The target was restriction endonuclease subunit R from a Bacteroidales bacterium.

Target sequence: MNKANGYPLNFPTYQFRLRQEDGNRYIFDIIRKKFITLTPEEWVRQHLVNYLVNNLQVPVALIGIEVSFSFNNVNQRADVVVYNRKGIPLMVAECKAPTVEITDVAIDQVCAYNYVLNAEYLVITNGLKHYVLQFSASNEWVALNNFPELTKKI

Starting minibinder: MKAYDKYKGMSKDELREAFSQMDEEEMKELLEELYEEFSEATEESDESEDEEEQEELEQKMRDLVKMQIVLAEVIKESEIARKAKKKLQ

Folding the sequences together gives this model.
């Protein structure tokens, strides 16, 4: 349980590099390699990133954060992207603060914006509930019970 | 000259302008070249023990993904425009 470091989440416990300066808290982002302001949403994002690296064995170099793209002449930004070894998006994840309830509407919105990136997996998480979807051979999104193994798909 | 070397340092707008001058076949061929260059960078990164080299390869991989995404956007826009023109005929 991570009480000393923030809101307890439904993720494994990790060793985070934390810093406090002038009343602000910061967390080290292992992807962007710098300290970022620690917010409830950032706490969730950093747990997800550490889960991808440590538990799903995704190389750091294949994870992007705040990845920009355009859809219908509107700039979009994907929160977390996992790429395969060709640089093609494999998983797109959206992180919310733990106090934010994830609704079916929010899930549908993430599915819709994945049109450009065309990732096989979508994840929406507030750190307490994880919604993991896979795009099936029948062209439908199917809910999974767990995060998928990614090592053979990378 | 590798595709990475030709396009590195370009902004998103500069990339879009360059790619828009290509036909769809040329753009798809370029996209395959970018995929291959990314795969090569991944293999080099896996084999490297030099921290400075690893940082350079990671930056190259990020630049290549930027190019891949912009190119895919332009390809899709070109296909949409072509299909709309065919429908009017």
């Amino acid at each position: 349980m991570n009480k000393a470091n923030g809101y307890p989440l439904n993720f494994p416990t990790y060793q985070f590099r934390l810093r406090q300066e002038d009343g602000n808290r910061y967390i080290f982002d292992i992807i962007r390699k710098k300290f970022i302001t620690l917010t409830p949403e950032e706490w969730v994002r950093q747990h997800l990133v550490n889960y991808l690296v440590n538990n799903l064995q995704v190389p750091v170099a294949l994870i992007g954060i705040e990845v920009s793209f355009s859809f219908n002449n509107v700039n979009q930004r994907a929160d977390v992207v996992v790429y395969n070894r060709k640089g093609i998006p494999l998983m797109v994840a959206e992180c919310k603060a733990p106090t934010v309830e994830i609704t079916d509407v929010a899930i549908d919105q993430v599915c819709a914006y994945n049109y450009v990136l065309n990732a096989e997996y979508l994840v929406i998480t507030n750190g307490l509930k994880h919604y993991v979807l896979q795009f099936s051979a029948s062209n439908e999104w199917v809910a999974l019970n767990n995060f998928p193994e990614l090592t053979k798909k990378i | 000259m590798k595709a990475y070397d030709k396009y590195k340092g370009m902004s998103k707008d500069e990339l879009r302008e360059a790619f828009s001058q290509m036909d769809e076949e040329e753009m798809k061929e370029l996209l395959e070249e970018l995929y291959e260059e990314f795969s090569e960078a991944t293999e080099e990164s896996d084999e490297s023990e030099d921290e400075e080299e690893q940082e350079e390869l990671e930056q190259k991989m990020r630049d290549l993904v930027k190019m891949q995404i912009v190119l895919a956007e332009v390809i899709k826009e070109s296909e949409i425009a072509r299909k709309a023109k065919k429908k009017l005929q």

All structures and changes in binding described here came from computation, not from measurement.

## Mutant 1: positions 38 and 66

Two swaps were made in the starting binder: F to M at position 38 in helix 3, and K to R at position 66 in helix 4. F38 had rested against the target's loop residues L62, R85, K86 and G87, while K66 had no lasting contact.

The mutant was predicted to bind more tightly and became the reference, the best design so far and the base for further swaps. M38 touched only the target's K86 and G87, R66 found no partner, and binder S39 lost its hydrogen bond to the backbone of target R85. These contacts did not explain the gain, and neither swap could be credited alone.

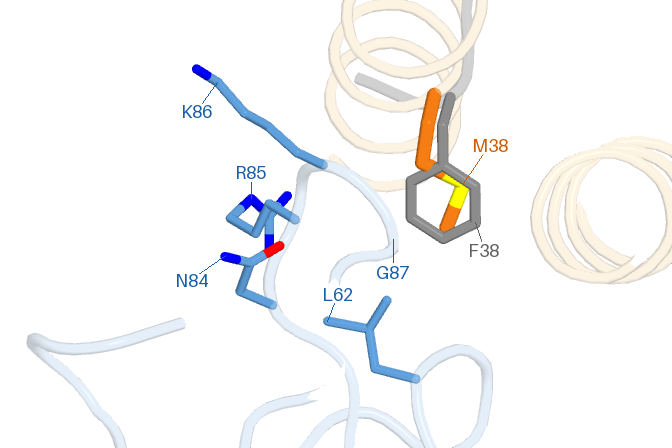
F to M at binder position 38 beside target L62 and N84 to G87, with the old side chain gray, the new one orange and target residues blue. Each close-up shows one of several predicted models, with close polar atoms joined by dashes; the text follows the consensus of the predictions, so the two can differ.

## Mutant 2: position 69

The swap was I to N at position 69 in helix 4, where isoleucine had leaned on target L117.

The predicted effect was negative, so the reference stayed. N69 only grazed the target's V67 and Y83. A polar amide was probably a poor substitute for a hydrocarbon side chain on this hydrophobic patch.

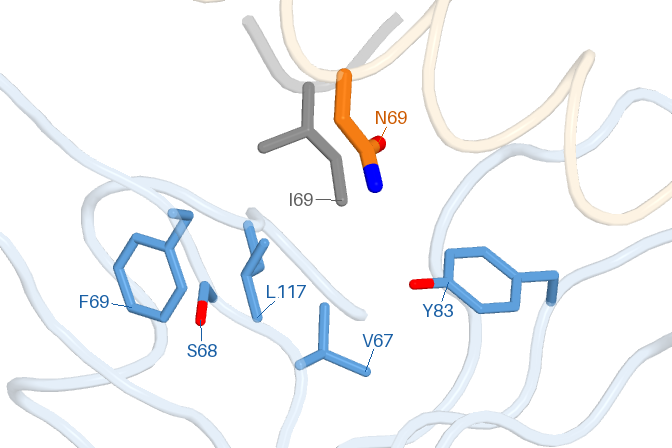
I to N at binder position 69, with target V67, F69, Y83 and L117.

## Mutant 3: positions 61 and 68

Helix 4 received M to V at position 61 and Q to V at position 68. M61 had touched target A61, and Q68 had lain against target G87 while hydrogen-bonding to the backbone of neighbouring K86.

This mutant was predicted to bind more weakly and was dropped. It adopted a different pose, with V61 on target V105 and V68 on target A112. Valine is short and has no polar side-chain group, so the original site may have lost both packing and hydrogen bonding, although the swaps were not separated.

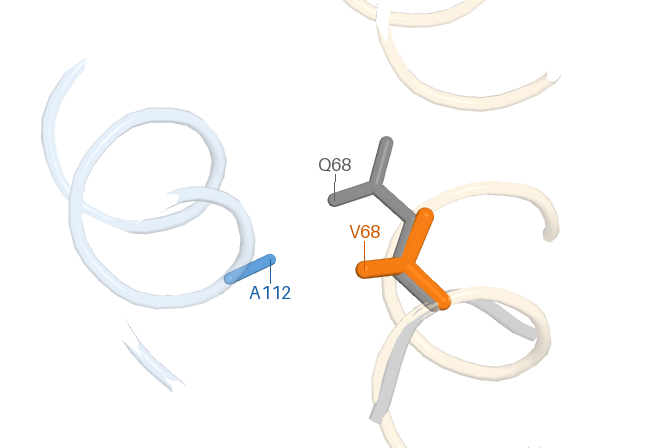
Q to V at binder position 68 near target A112, with the old binder overlaid on the new pose.

## Mutant 4: positions 65 and 73

V to W at position 65 was paired with E to H at position 73, both in helix 4. V65 had sat against target Y83. E73 had touched the target's strand residues F69 and S70 and hydrogen-bonded to the S70 backbone.

The predicted effect was strongly negative, and neither swap was kept. The binder could not be placed reliably, leaving no new contacts to read. Tryptophan may have been too bulky for valine's space, histidine may have failed to replace the carboxylate's hydrogen bond, or both.

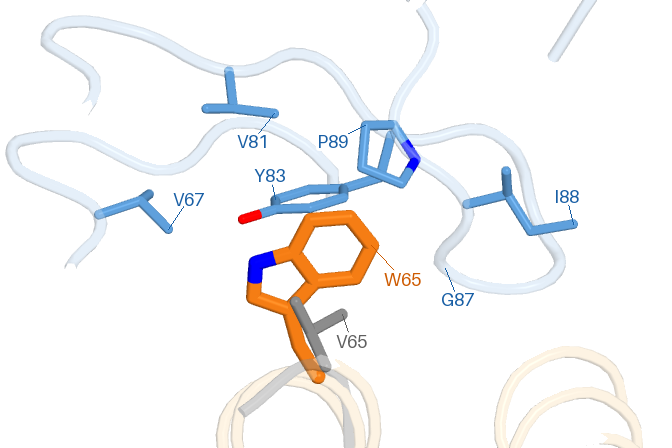
V to W at binder position 65, overlaid on the reference pose among target V67, V81, Y83 and G87 to P89.

## Mutant 5: position 61

M to W at position 61 replaced the helix 4 methionine that touched target A61.

The mutant was predicted to bind far more weakly and was discarded. No dependable pose emerged. A large, rigid indole plausibly could not fit where the slender methionine had lain against the target loop.

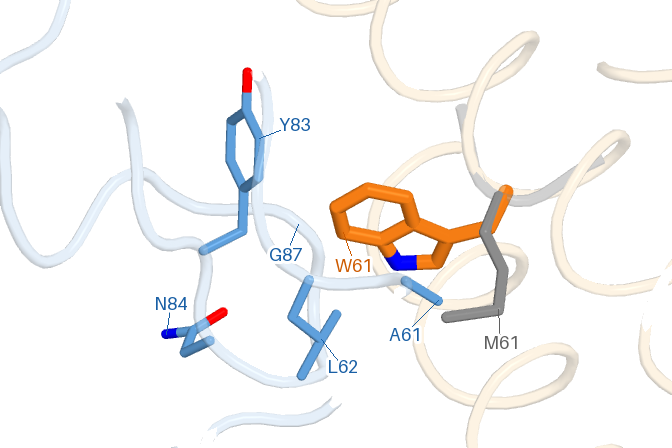
M to W at binder position 61, overlaid on the reference pose near target A61, L62 and Y83.

## Mutant 6: position 62

Next came R to V at position 62 in helix 4. The arginine had hydrogen-bonded to the backbone of the target's V60 and I63.

With a negative predicted effect, this swap left the reference unchanged. V62 made no persistent contact, probably because it lacked both arginine's reach and its hydrogen-bond donors for backbone carbonyls.

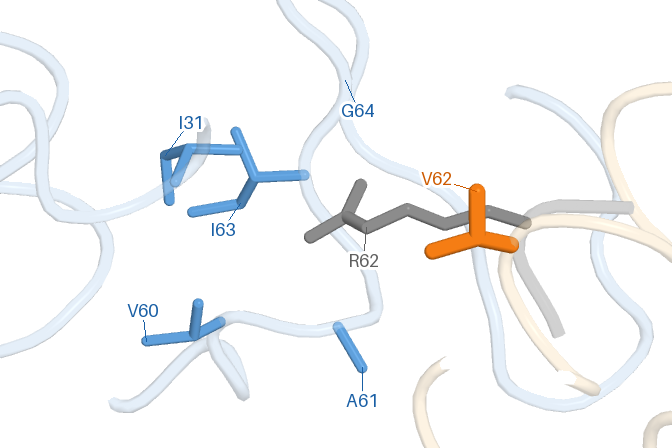
R to V at binder position 62, with target V60, A61, I63 and G64.

## Mutant 7: positions 43 and 73

This mutant combined E to Y at position 43 in helix 3 with E to K at position 73 in helix 4. E43 had no regular partner, whereas E73 had touched target F69 and S70 and bonded to the S70 backbone.

It was predicted to bind much more weakly, and the reference stood. The pose shifted: binder Y43, S39 and T42 formed new contacts with target R85, but K73 held nothing. Binder K12, E58 and V65 lost their contacts with target S70, A61 and Y83, respectively. Lysine cannot accept a hydrogen bond as glutamate does, which may have released the strand, though Y43 could also have driven the shift.

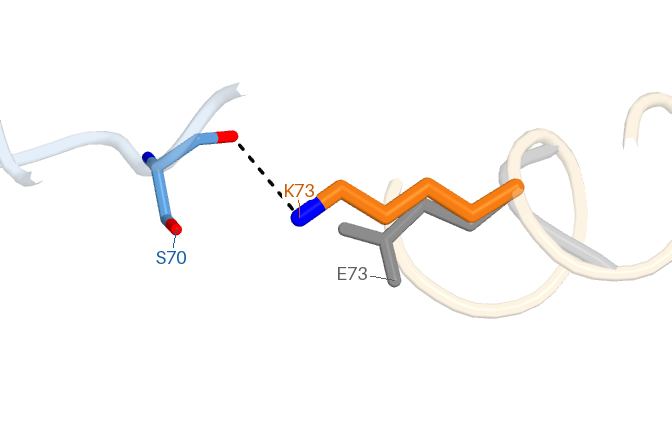
E to K at binder position 73 near target S70, with the old binder overlaid on the new pose.

## Mutant 8: position 42

The swap was T to F at position 42 in helix 3, where threonine had touched target R85.

The predicted effect was positive, and this mutant became the reference. F42 reached the target's P59 and L62 as well as R85. Binder S39 gained a backbone-to-backbone hydrogen bond with that arginine, while binder D46 lost its salt bridge to it. The ring probably covered enough nonpolar loop surface to outweigh the lost charge pair.

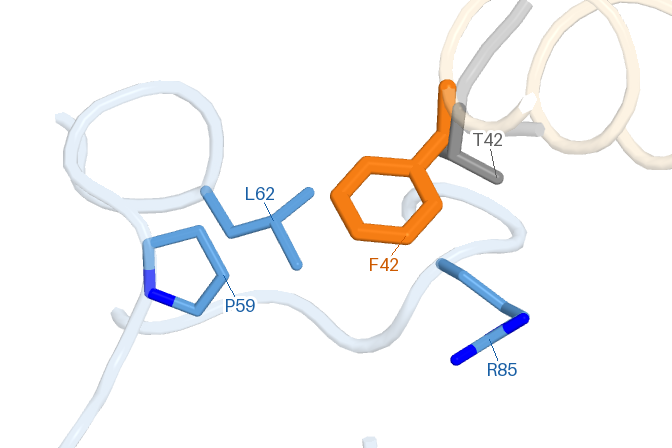
T to F at binder position 42, with target P59, L62 and R85.

## Mutant 9: position 69

I to Y at position 69 replaced the helix 4 isoleucine, which now lay against target F69 and L117.

The mutant was predicted to bind far more weakly and was not kept. Y69 retained only target L117. Binder E73 lost its contact with target F69 and its bond to the S70 backbone, and binder Q68 came off target G87, although binder S39 gained a hydrogen bond to the target's R85 backbone. Together with the asparagine result, this suggested a site suited to a nonpolar side chain of moderate size.

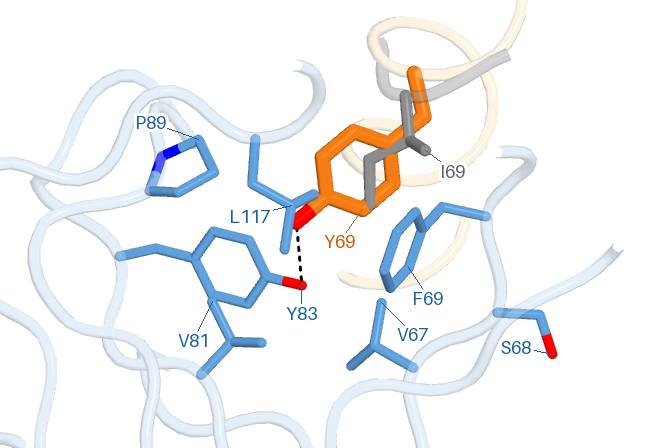
I to Y at binder position 69, with target V67, F69, Y83 and L117.

## Mutant 10: position 77

Helix 4 received E to M at position 77, where glutamate had made no lasting target contact.

The predicted effect was negative, and E77 stayed. M77 merely brushed target N72, so the contacts offered no clear explanation.

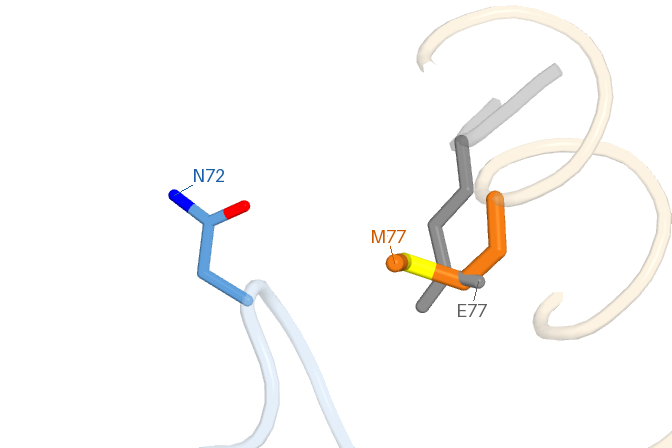
E to M at binder position 77, with target N72.

## Mutant 11: positions 12 and 73

K to R at position 12 in helix 2 accompanied E to Y at position 73 in helix 4. K12 had hydrogen-bonded to target S70, while E73 had bonded to that serine's backbone and touched both it and target F69.

Predicted to bind much more weakly, the mutant was set aside. R12 bonded to the backbone of target S68 instead, and Y73 lay on target F71 and V116. Binder S39 and K76 gained hydrogen bonds to the target backbone, but binder E58 and I69 lost their packing against target A61 and F69, respectively. Giving up the bonds to target S70 was a likely cost, though neither swap was isolated.

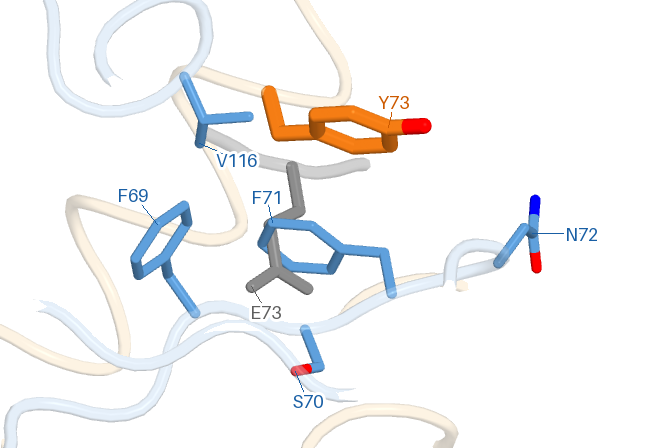
E to Y at binder position 73, with target F69, S70, F71 and V116.

## Mutant 12: position 38

The swap was M to T at position 38 in helix 3, where methionine had covered target K86 and G87.

The predicted effect was strongly negative, and the reference was retained. No trustworthy pose was found. Threonine, short, polar and less comfortable in a helix, probably could not cover the loop as methionine or phenylalanine had.

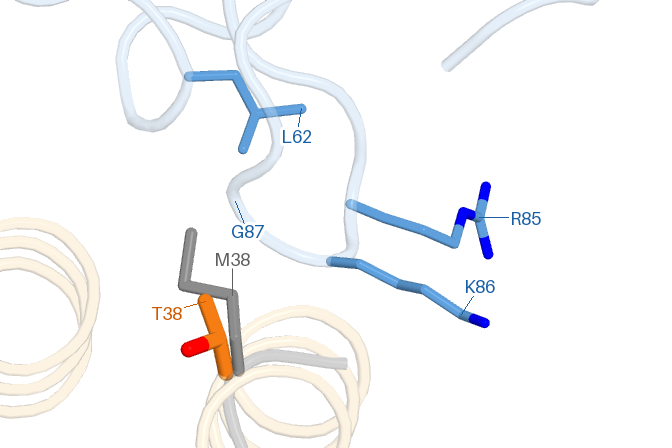
M to T at binder position 38, overlaid on the reference pose near target L62, R85, K86 and G87.

## Mutant 13: positions 38 and 39

Helix 3 received M to F at position 38 and S to A at position 39. M38 had touched target K86 and G87, and the S39 backbone had hydrogen-bonded to the backbone of target R85.

This mutant was predicted to bind more tightly and took over as the reference. F38 again spanned the target's L62, R85, K86 and G87, while A39 only skimmed R85 and K86. Binder Q68 stopped touching target G87. Broader aromatic coverage may have helped, as may alanine's preference for helices. Because both exchanges between F and M came with a second swap, neither residue was shown to be superior.

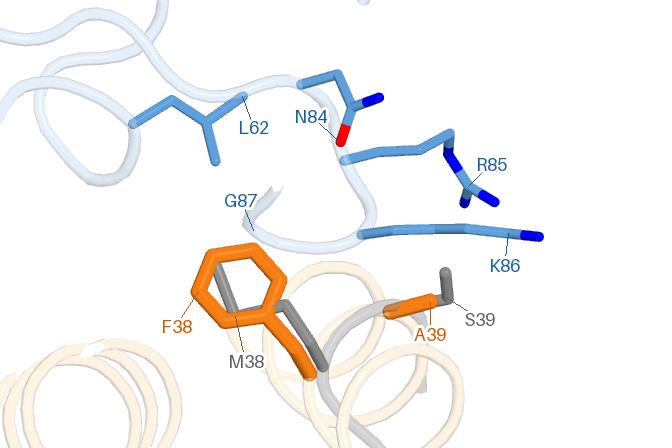
M to F at binder position 38 and S to A at position 39, with target L62 and N84 to G87.

## Mutant 14: position 68

Q to R at position 68 replaced the helix 4 glutamine that hydrogen-bonded to the backbone of target K86.

A large negative effect was predicted, so Q68 stayed. R68 bonded to the backbone of target G87 instead. Binder E43 gained a salt bridge to target R85, but binder I69 lost target L117. Accommodating the longer, charged side chain may have disturbed the adjacent hydrophobic packing.

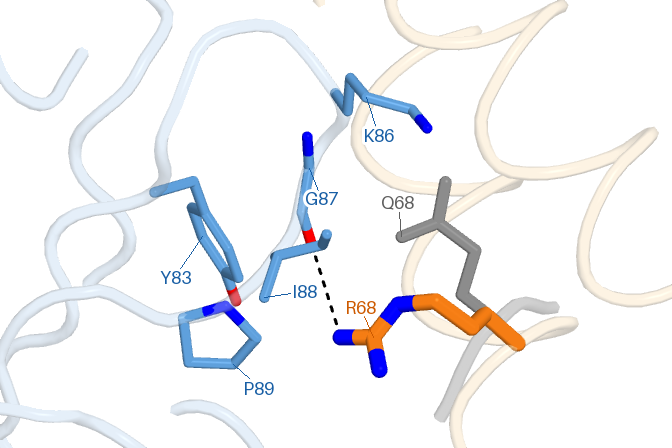
Q to R at binder position 68, with target Y83 and K86 to P89.

## Mutant 15: position 77

E to M at position 77 was tried on the updated reference, where E77 still had no stable target partner.

The mutant was predicted to bind more weakly and was dropped. M77 found no partner either, and binder E73, one helical turn away, lost its bond to the backbone of target S70. The cost in both M77 mutants was possibly indirect, but its cause remained unclear.

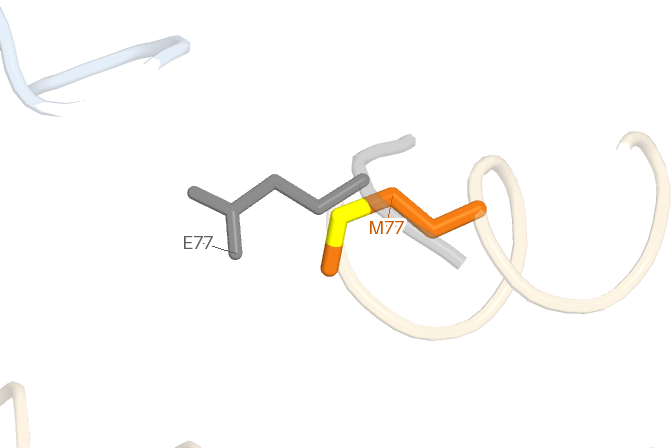
E to M at binder position 77, with no target residue near enough to be drawn.

## Final design

Mutant 13 was the best overall and was predicted to bind far more tightly than the starting binder. It carried S to A at position 39, T to F at position 42 and K to R at position 66, with F38 restored.

Final sequence: MKAYDKYKGMSKDELREAFSQMDEEEMKELLEELYEEFAEAFEESDESEDEEEQEELEQKMRDLVRMQIVLAEVIKESEIARKAKKKLQ

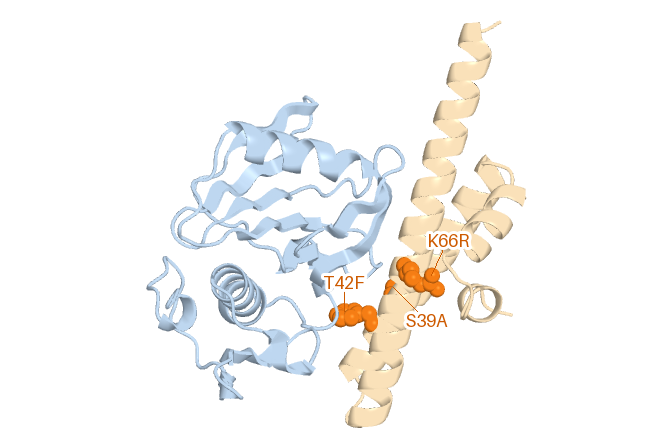
The whole final complex, with the target pale blue, the binder pale orange and side chains that differ from the start as orange spheres.

## What the predictions favored

On binder helix 3, the predictions favored large nonpolar side chains against the target loops around P59, L62 and R85 to G87: F or M at position 38, and F at position 42, the only gain traced to a single swap. Binder Y35 against target K86 and I88, and a salt bridge from binder E36 to target K86, completed this face but were never varied.

On helix 4, they favored medium-sized hydrophobic residues, with M61 on target A61, V65 on target Y83, and I69 on target F69 and L117. Around these, they favored polar groups of suitable reach: binder Q68 for the target's K86 backbone, and binder E73 and K12 for target S70, although those two were changed only in paired swaps. Binder R62 and E77 were also worth keeping, despite having no steady contact in the final model. Binder E58, paired with target K33, and binder K76, against target Y115, went untested.

The predictions disfavored bulky aromatics in the hydrophobic row of helix 4, small polar residues at positions 38 and 69, and arginine at position 68. New contacts with target R85 did not rescue predicted binding in mutants where helix 4 lost part of its packing.